Designing a minibinder for MORN repeat-containing protein 5

The target is metazoan MORN repeat-containing protein 5, or possibly one domain of it: MPTAAKKKKEDEPVVVHSGVFMFPNGDKYDGEFRPCVDSTPERNGRGTHRTPDGTVYSGTWSSDKMNGQGRMEFPSGAVYEGDFVNNQFHGTGCYTWPNGSFYNGQFTENRMEGDGEFTDTEGQQWTGMFRYKAAPGLRFKLSM

The starting binder: MSEEYIDVKFKPNVLKAPEKHSDVKAESGIIYTRNKKTGEIYLQYPMDIENPEKLSLEEKFDLIGYAMIEARKALEIFLKILKKQ

All structures and binding effects here are computed, and would need experiments to confirm them.

What happens when the binder changes Y to V at position 45 and M to L at position 47?

Result: Predicted stability is about the same, so the starting design remains the reference, the best design so far. On binder strand 3, Y45 packs against target L138, whereas V45 forms a backbone hydrogen bond with it, perhaps an even trade. Residue 47 only grazes the target either way.

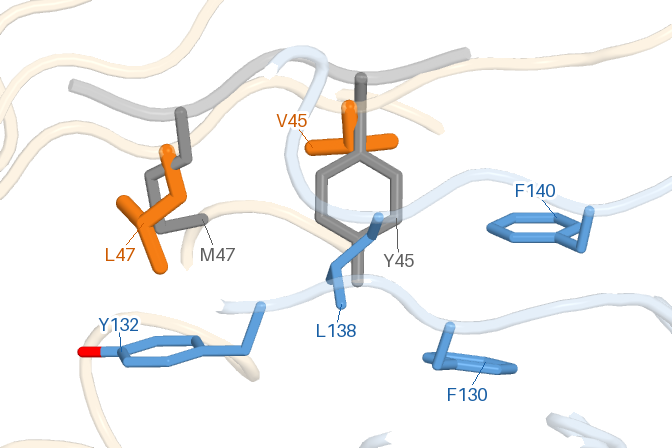
Y to V at position 45 and M to L at position 47, with old side chains gray, new ones orange, and target F130, Y132, L138 and F140 blue. Dashes in these pictures mark polar contacts in a single prediction; the discussion ignores those that don't recur across predictions.

What about Q to M at position 44 with R to K at position 72?

Result: The calculation disfavors this mutant. On strand 3, M44 brushes target L138, where Q44 has no steady partner. On the binder's helix, K72 keeps arginine's salt bridge to target D120 and adds one to E122, but binder E76 now lies near E122. Repulsion between those acids may contribute, though neither replacement is tested alone.

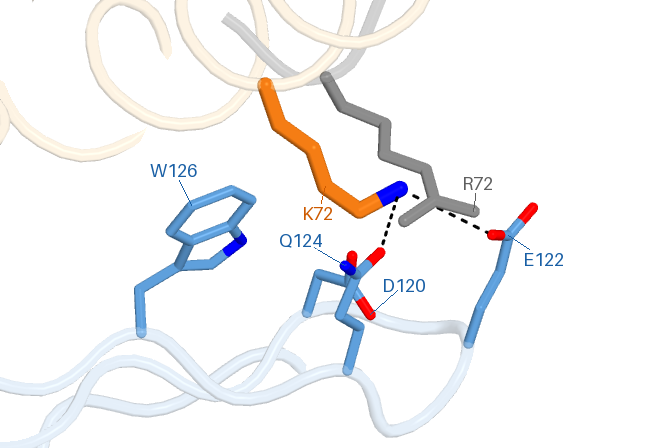
R to K at position 72, with target D120, E122, Q124 and W126.

How does the binder respond to Y to F at position 42 and I to N at position 64?

Result: It is less likely to bind, by the model. F42 on strand 3 rests more firmly against target R139, while helix residue 64 leaves target W97 for M112. Polar asparagine may be a poor fit among these hydrophobic side chains, although the two replacements cannot be separated.

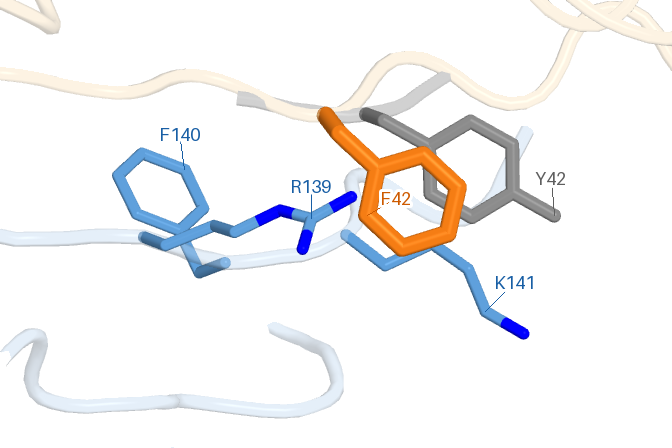
Y to F at position 42, with the old binder laid onto the new pose beside target R139, F140 and K141.

What does L to W at position 43 do?

Result: It is predicted to destabilize the complex. Both side chains reach from strand 3 to target W126, but with tryptophan the pose shifts: binder Y45 loses target L138, and binder R72 gains a hydrogen bond to target Q124. The large indole ring may not fit without moving the binder.

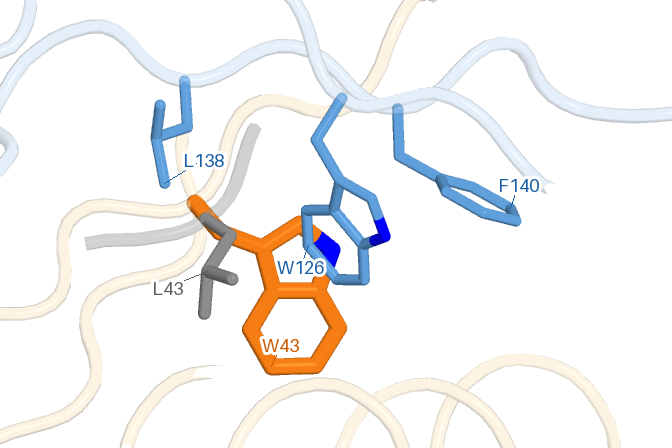
L to W at position 43, with target W126, L138 and F140.

And L to K at position 79, near the end of the helix?

Result: The calculation favors it, and this mutant becomes the reference. Neither residue contacts the target steadily, so there is no direct explanation. Elsewhere, binder Y42 meets target G137, binder I64 meets target M112, and binder L75 moves from target W126 to Q124, suggesting an indirect effect.

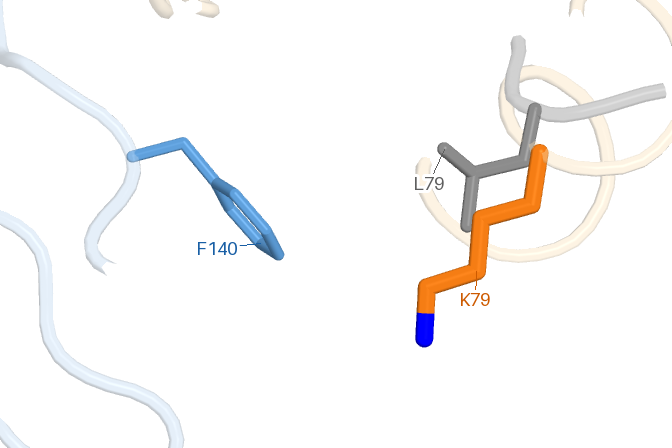
L to K at position 79, with target F140.

How does I to Y at position 41 fare?

Result: By the model, binding is much less likely. On strand 3, I41 both packs against target F140 and hydrogen bonds to it, backbone to backbone. Y41 gives this up for target L142, and binder Y42 and Y45 lose packing too. In this background, the larger ring seems to disturb the strand's alignment.

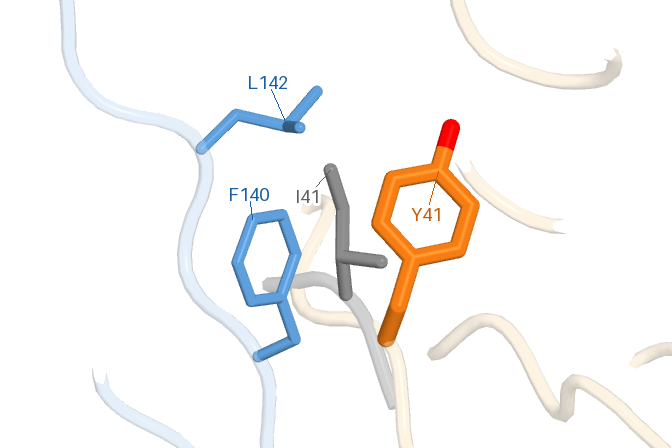
I to Y at position 41, with target F140 and L142.

What follows from M to F at position 68, in the middle of the helix?

Result: The complex is predicted to be strongly destabilized. M68 lies against target F118 and W126, while F68 keeps F118 and exchanges W126 for W97 and F130. Binder I41 loses its packing with target F140, and binder M47 its backbone bond to target K133. Here, accommodating the rigid ring may come at strand 3's expense.

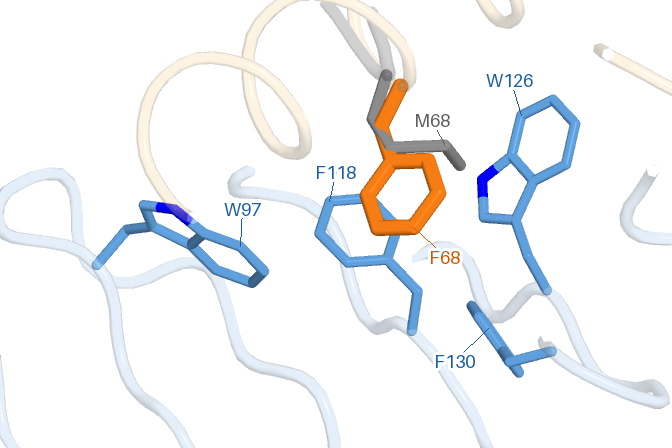
M to F at position 68, with target W97, F118, W126 and F130.

What if M to F at position 68 comes with P to D at position 46?

Result: The pair is predicted to stabilize the complex, and both enter the reference. F68 now sits among target F118, W126, F130 and L138. Like the proline, D46 only skims target K133 and A134, but neighboring binder Y45 gains packing with K133 and a backbone bond to target A135.

Only position 46 distinguishes this mutant from the previous one, so it makes the difference when F68 is present. Removing proline's backbone constraint plausibly lets strand 3 pair with the target while the ring settles in. Whether D46 helps without F68 is untested.

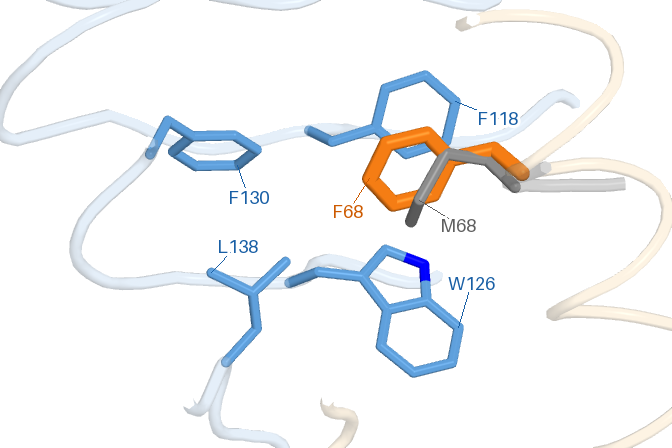
M to F at position 68 in the double mutant, with target F118, W126, F130 and L138.

How do L to F at position 43 and F to I at position 68 compare with this reference?

Result: They are strongly disfavored by the calculation. The smaller, branched I68 keeps target F118 and F130 but loses W126 and L138. Residue 43 moves its backbone bonding from target L138 to R139 and F140, and binder I41 lets go of F140. The strand appears to slip, and either replacement could be responsible.

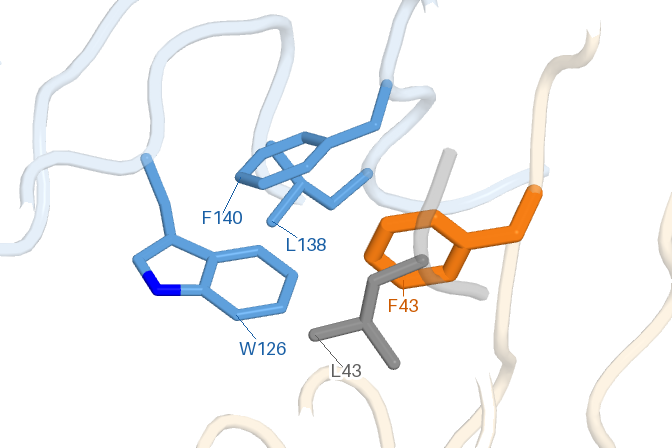
L to F at position 43, with target W126, L138 and F140.

What is the effect of D to R at position 46?

Result: This mutant is far less likely to bind, by the model. The residue's light contacts move from target K133 and A134 to P136 and G137. Binder L43 abandons its backbone bond to target L138 and takes over target F140 from binder I41. This again looks like slippage, possibly because arginine is repelled by the positive K133.

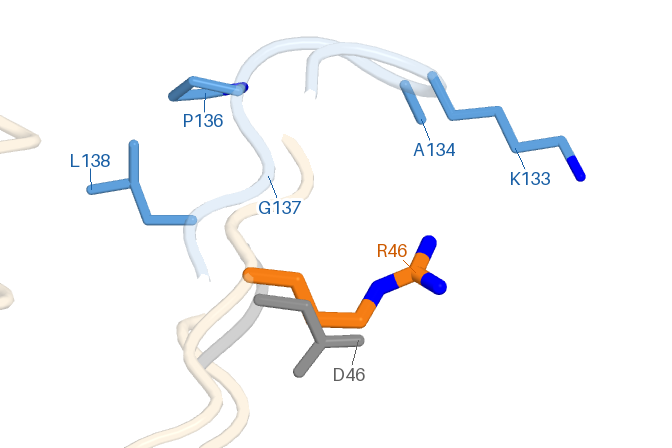
D to R at position 46, with target K133, A134, P136 and G137.

What comes of L to T at position 57 together with F to E at position 61?

Result: The calculation strongly disfavors the pair and cannot place the binder reliably. In the reference helix, L57 lies against target F89 and N110, and F61 nestles among target F89, Y95, F107, N110 and M112. Burying a charge in that largely aromatic pocket is probably costly, though threonine may share the blame.

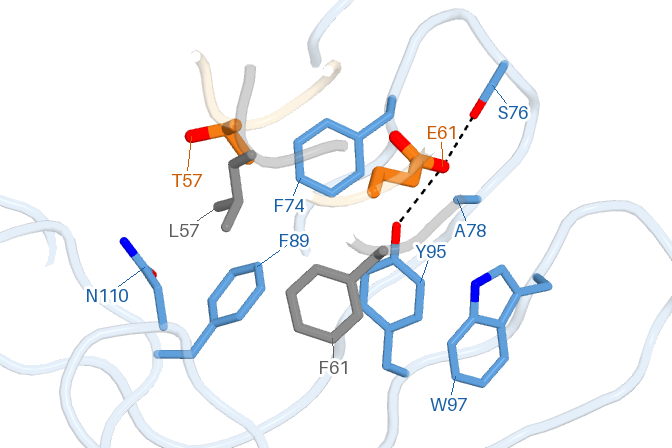
L to T at position 57 and F to E at position 61, with target residues including F89, Y95, W97 and N110.

How about E to M at position 58?

Result: A large destabilization of the complex is predicted. Both side chains reach from the helix to target F74, but methionine loses glutamate's hydrogen bond to target S76. Strand 3 also loses packing with target K133 and P136. The polar bond may help position the binder in a way that packing alone does not.

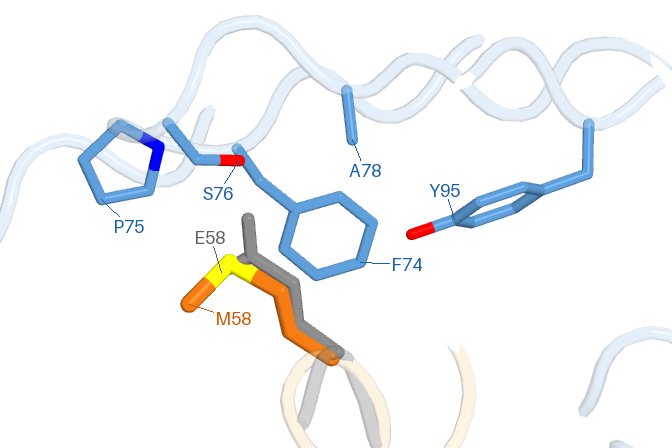
E to M at position 58, with target F74, P75 and S76.

What does I to Y at position 41 do with D46 and F68 present?

Result: Binding is more likely, by the model, and Y41 joins the reference. It retains isoleucine's backbone bond to target F140 and its packing with F140 and L142. Binder L43 also reaches F140, and binder L75 gains target Q124 and L142. The same replacement is strongly disfavored without D46 and F68, which suggests that the ring helps only when the strand can stay paired.

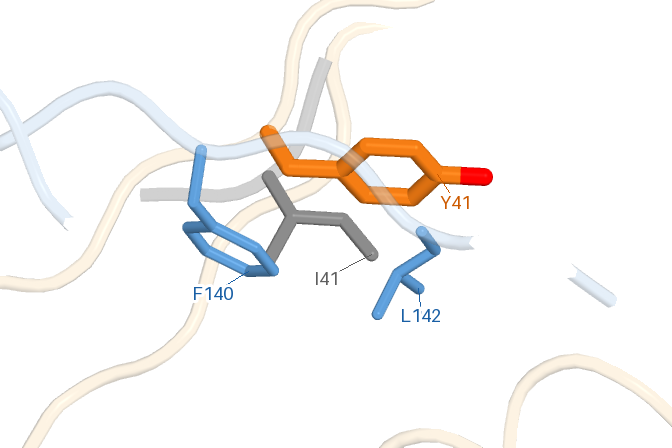
I to Y at position 41, beside target F140 and L142.

Does F to L at position 61 change anything?

Result: The calculation has no clear preference, so F61 stays. Leucine keeps the packing with target Y95 and M112 and the backbone hydrogen bond to target W97, while losing F89, F107 and N110. An aromatic ring is apparently not essential in this pocket.

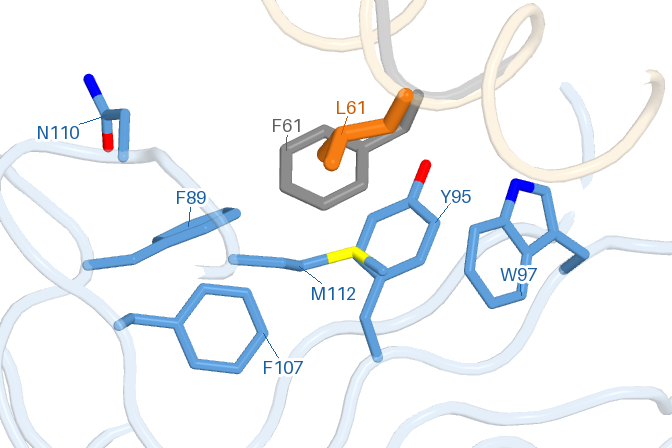
F to L at position 61, with target F89, Y95, W97, F107 and M112.

What about K to W at position 79?

Result: The mutant is about as likely to bind, by the model, and K79 is retained. In this reference, lysine leans on target L142. Tryptophan does the same, while binder F78 loses target F140, so the extra bulk seems to buy nothing.

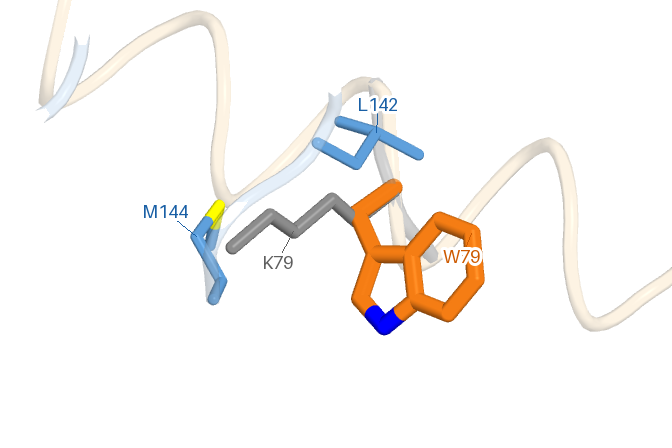
K to W at position 79, with target L142 and M144.

How does F to M at position 61 turn out?

Result: It is predicted to destabilize the complex greatly. M61 keeps the same target partners as leucine, Y95, M112 and W97, so local contacts do not explain the difference. Farther away, binder Y32 and Y41 both lose target F140. Flexible methionine may hold the helix less precisely, but that is conjecture.

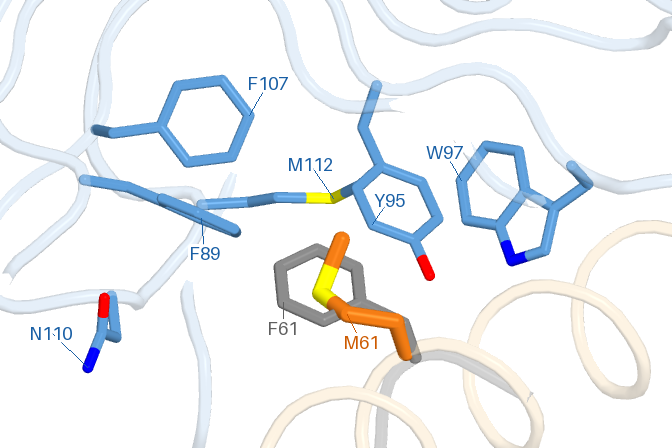
F to M at position 61, with target F89, Y95, W97, F107 and M112.

What does L to F at position 43 do alone?

Result: Predicted stability is essentially unchanged, and L43 stays. Phenylalanine reproduces leucine's packing with target W126, L138 and F140 and its backbone bond to L138. This casts suspicion on I68 in the earlier double mutant, although the reference has since acquired Y41.

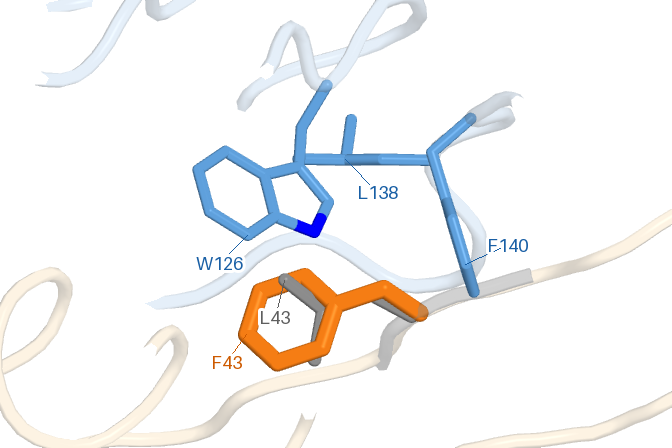
L to F at position 43, beside target W126, L138 and F140.

What happens with R to Y at position 34 and P to E at position 52?

Result: The calculation favors this mutant, and both replacements are kept. Position 34, on strand 2, has no steady target contact before or after. Neither does P52, in the loop before the helix, but E52 packs against target Y132 and K133, hydrogen bonding to the tyrosine and forming a salt bridge with the lysine. Those contacts offer a plausible reason, though no mutant isolates either replacement.

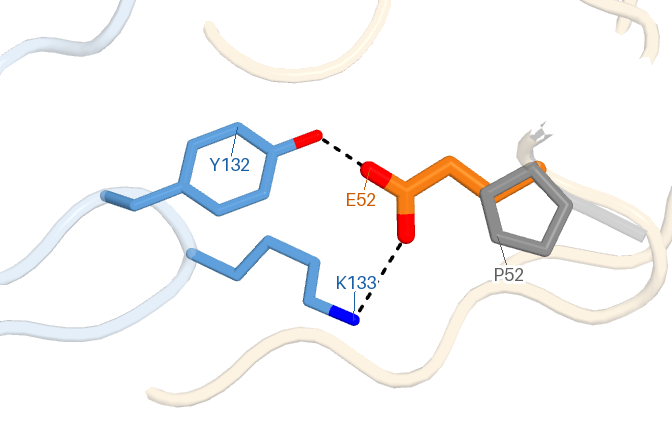
P to E at position 52, with target Y132 and K133.

The best design overall carries Y34, Y41, D46, E52, F68 and K79, and the model rates it far more likely to bind than the start: MSEEYIDVKFKPNVLKAPEKHSDVKAESGIIYTYNKKTGEYYLQYDMDIENEEKLSLEEKFDLIGYAFIEARKALEIFKKILKKQ

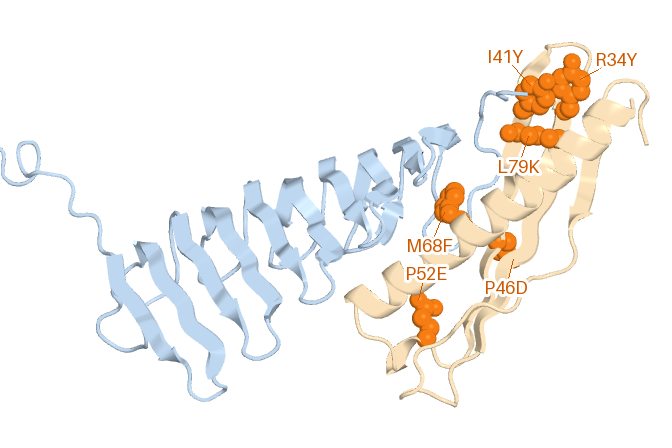
The whole final complex, with the target pale blue, the binder pale orange, and side chains that differ from the start as orange spheres.

For this target, the predictions favor a binder that combines a paired strand with a hydrophobic helix face. On strand 3, binder residues 41, 43, 45 and 47 form backbone bonds with target F140, L138, A135 and K133, respectively. Leucine or phenylalanine suits position 43. Aspartate is preferred over proline or arginine at 46 when F68 is present, and tyrosine is favored at 41 only with that pair in place.

On the helix, the predictions favor phenylalanine or leucine at 61 against target Y95 and M112, probably a hydrophobic residue at 64 against target W97, and, given D46, phenylalanine at 68 among target F118, W126 and F130. Polar contacts frame this core: binder E58 with target S76, binder R72 with target D120 and E122, and binder E52 with target Y132 and K133. The calculations argue against tryptophan at 43, methionine at 58 or 61, polar replacements in the helix's hydrophobic core, and changes that pull strand 3 out of register.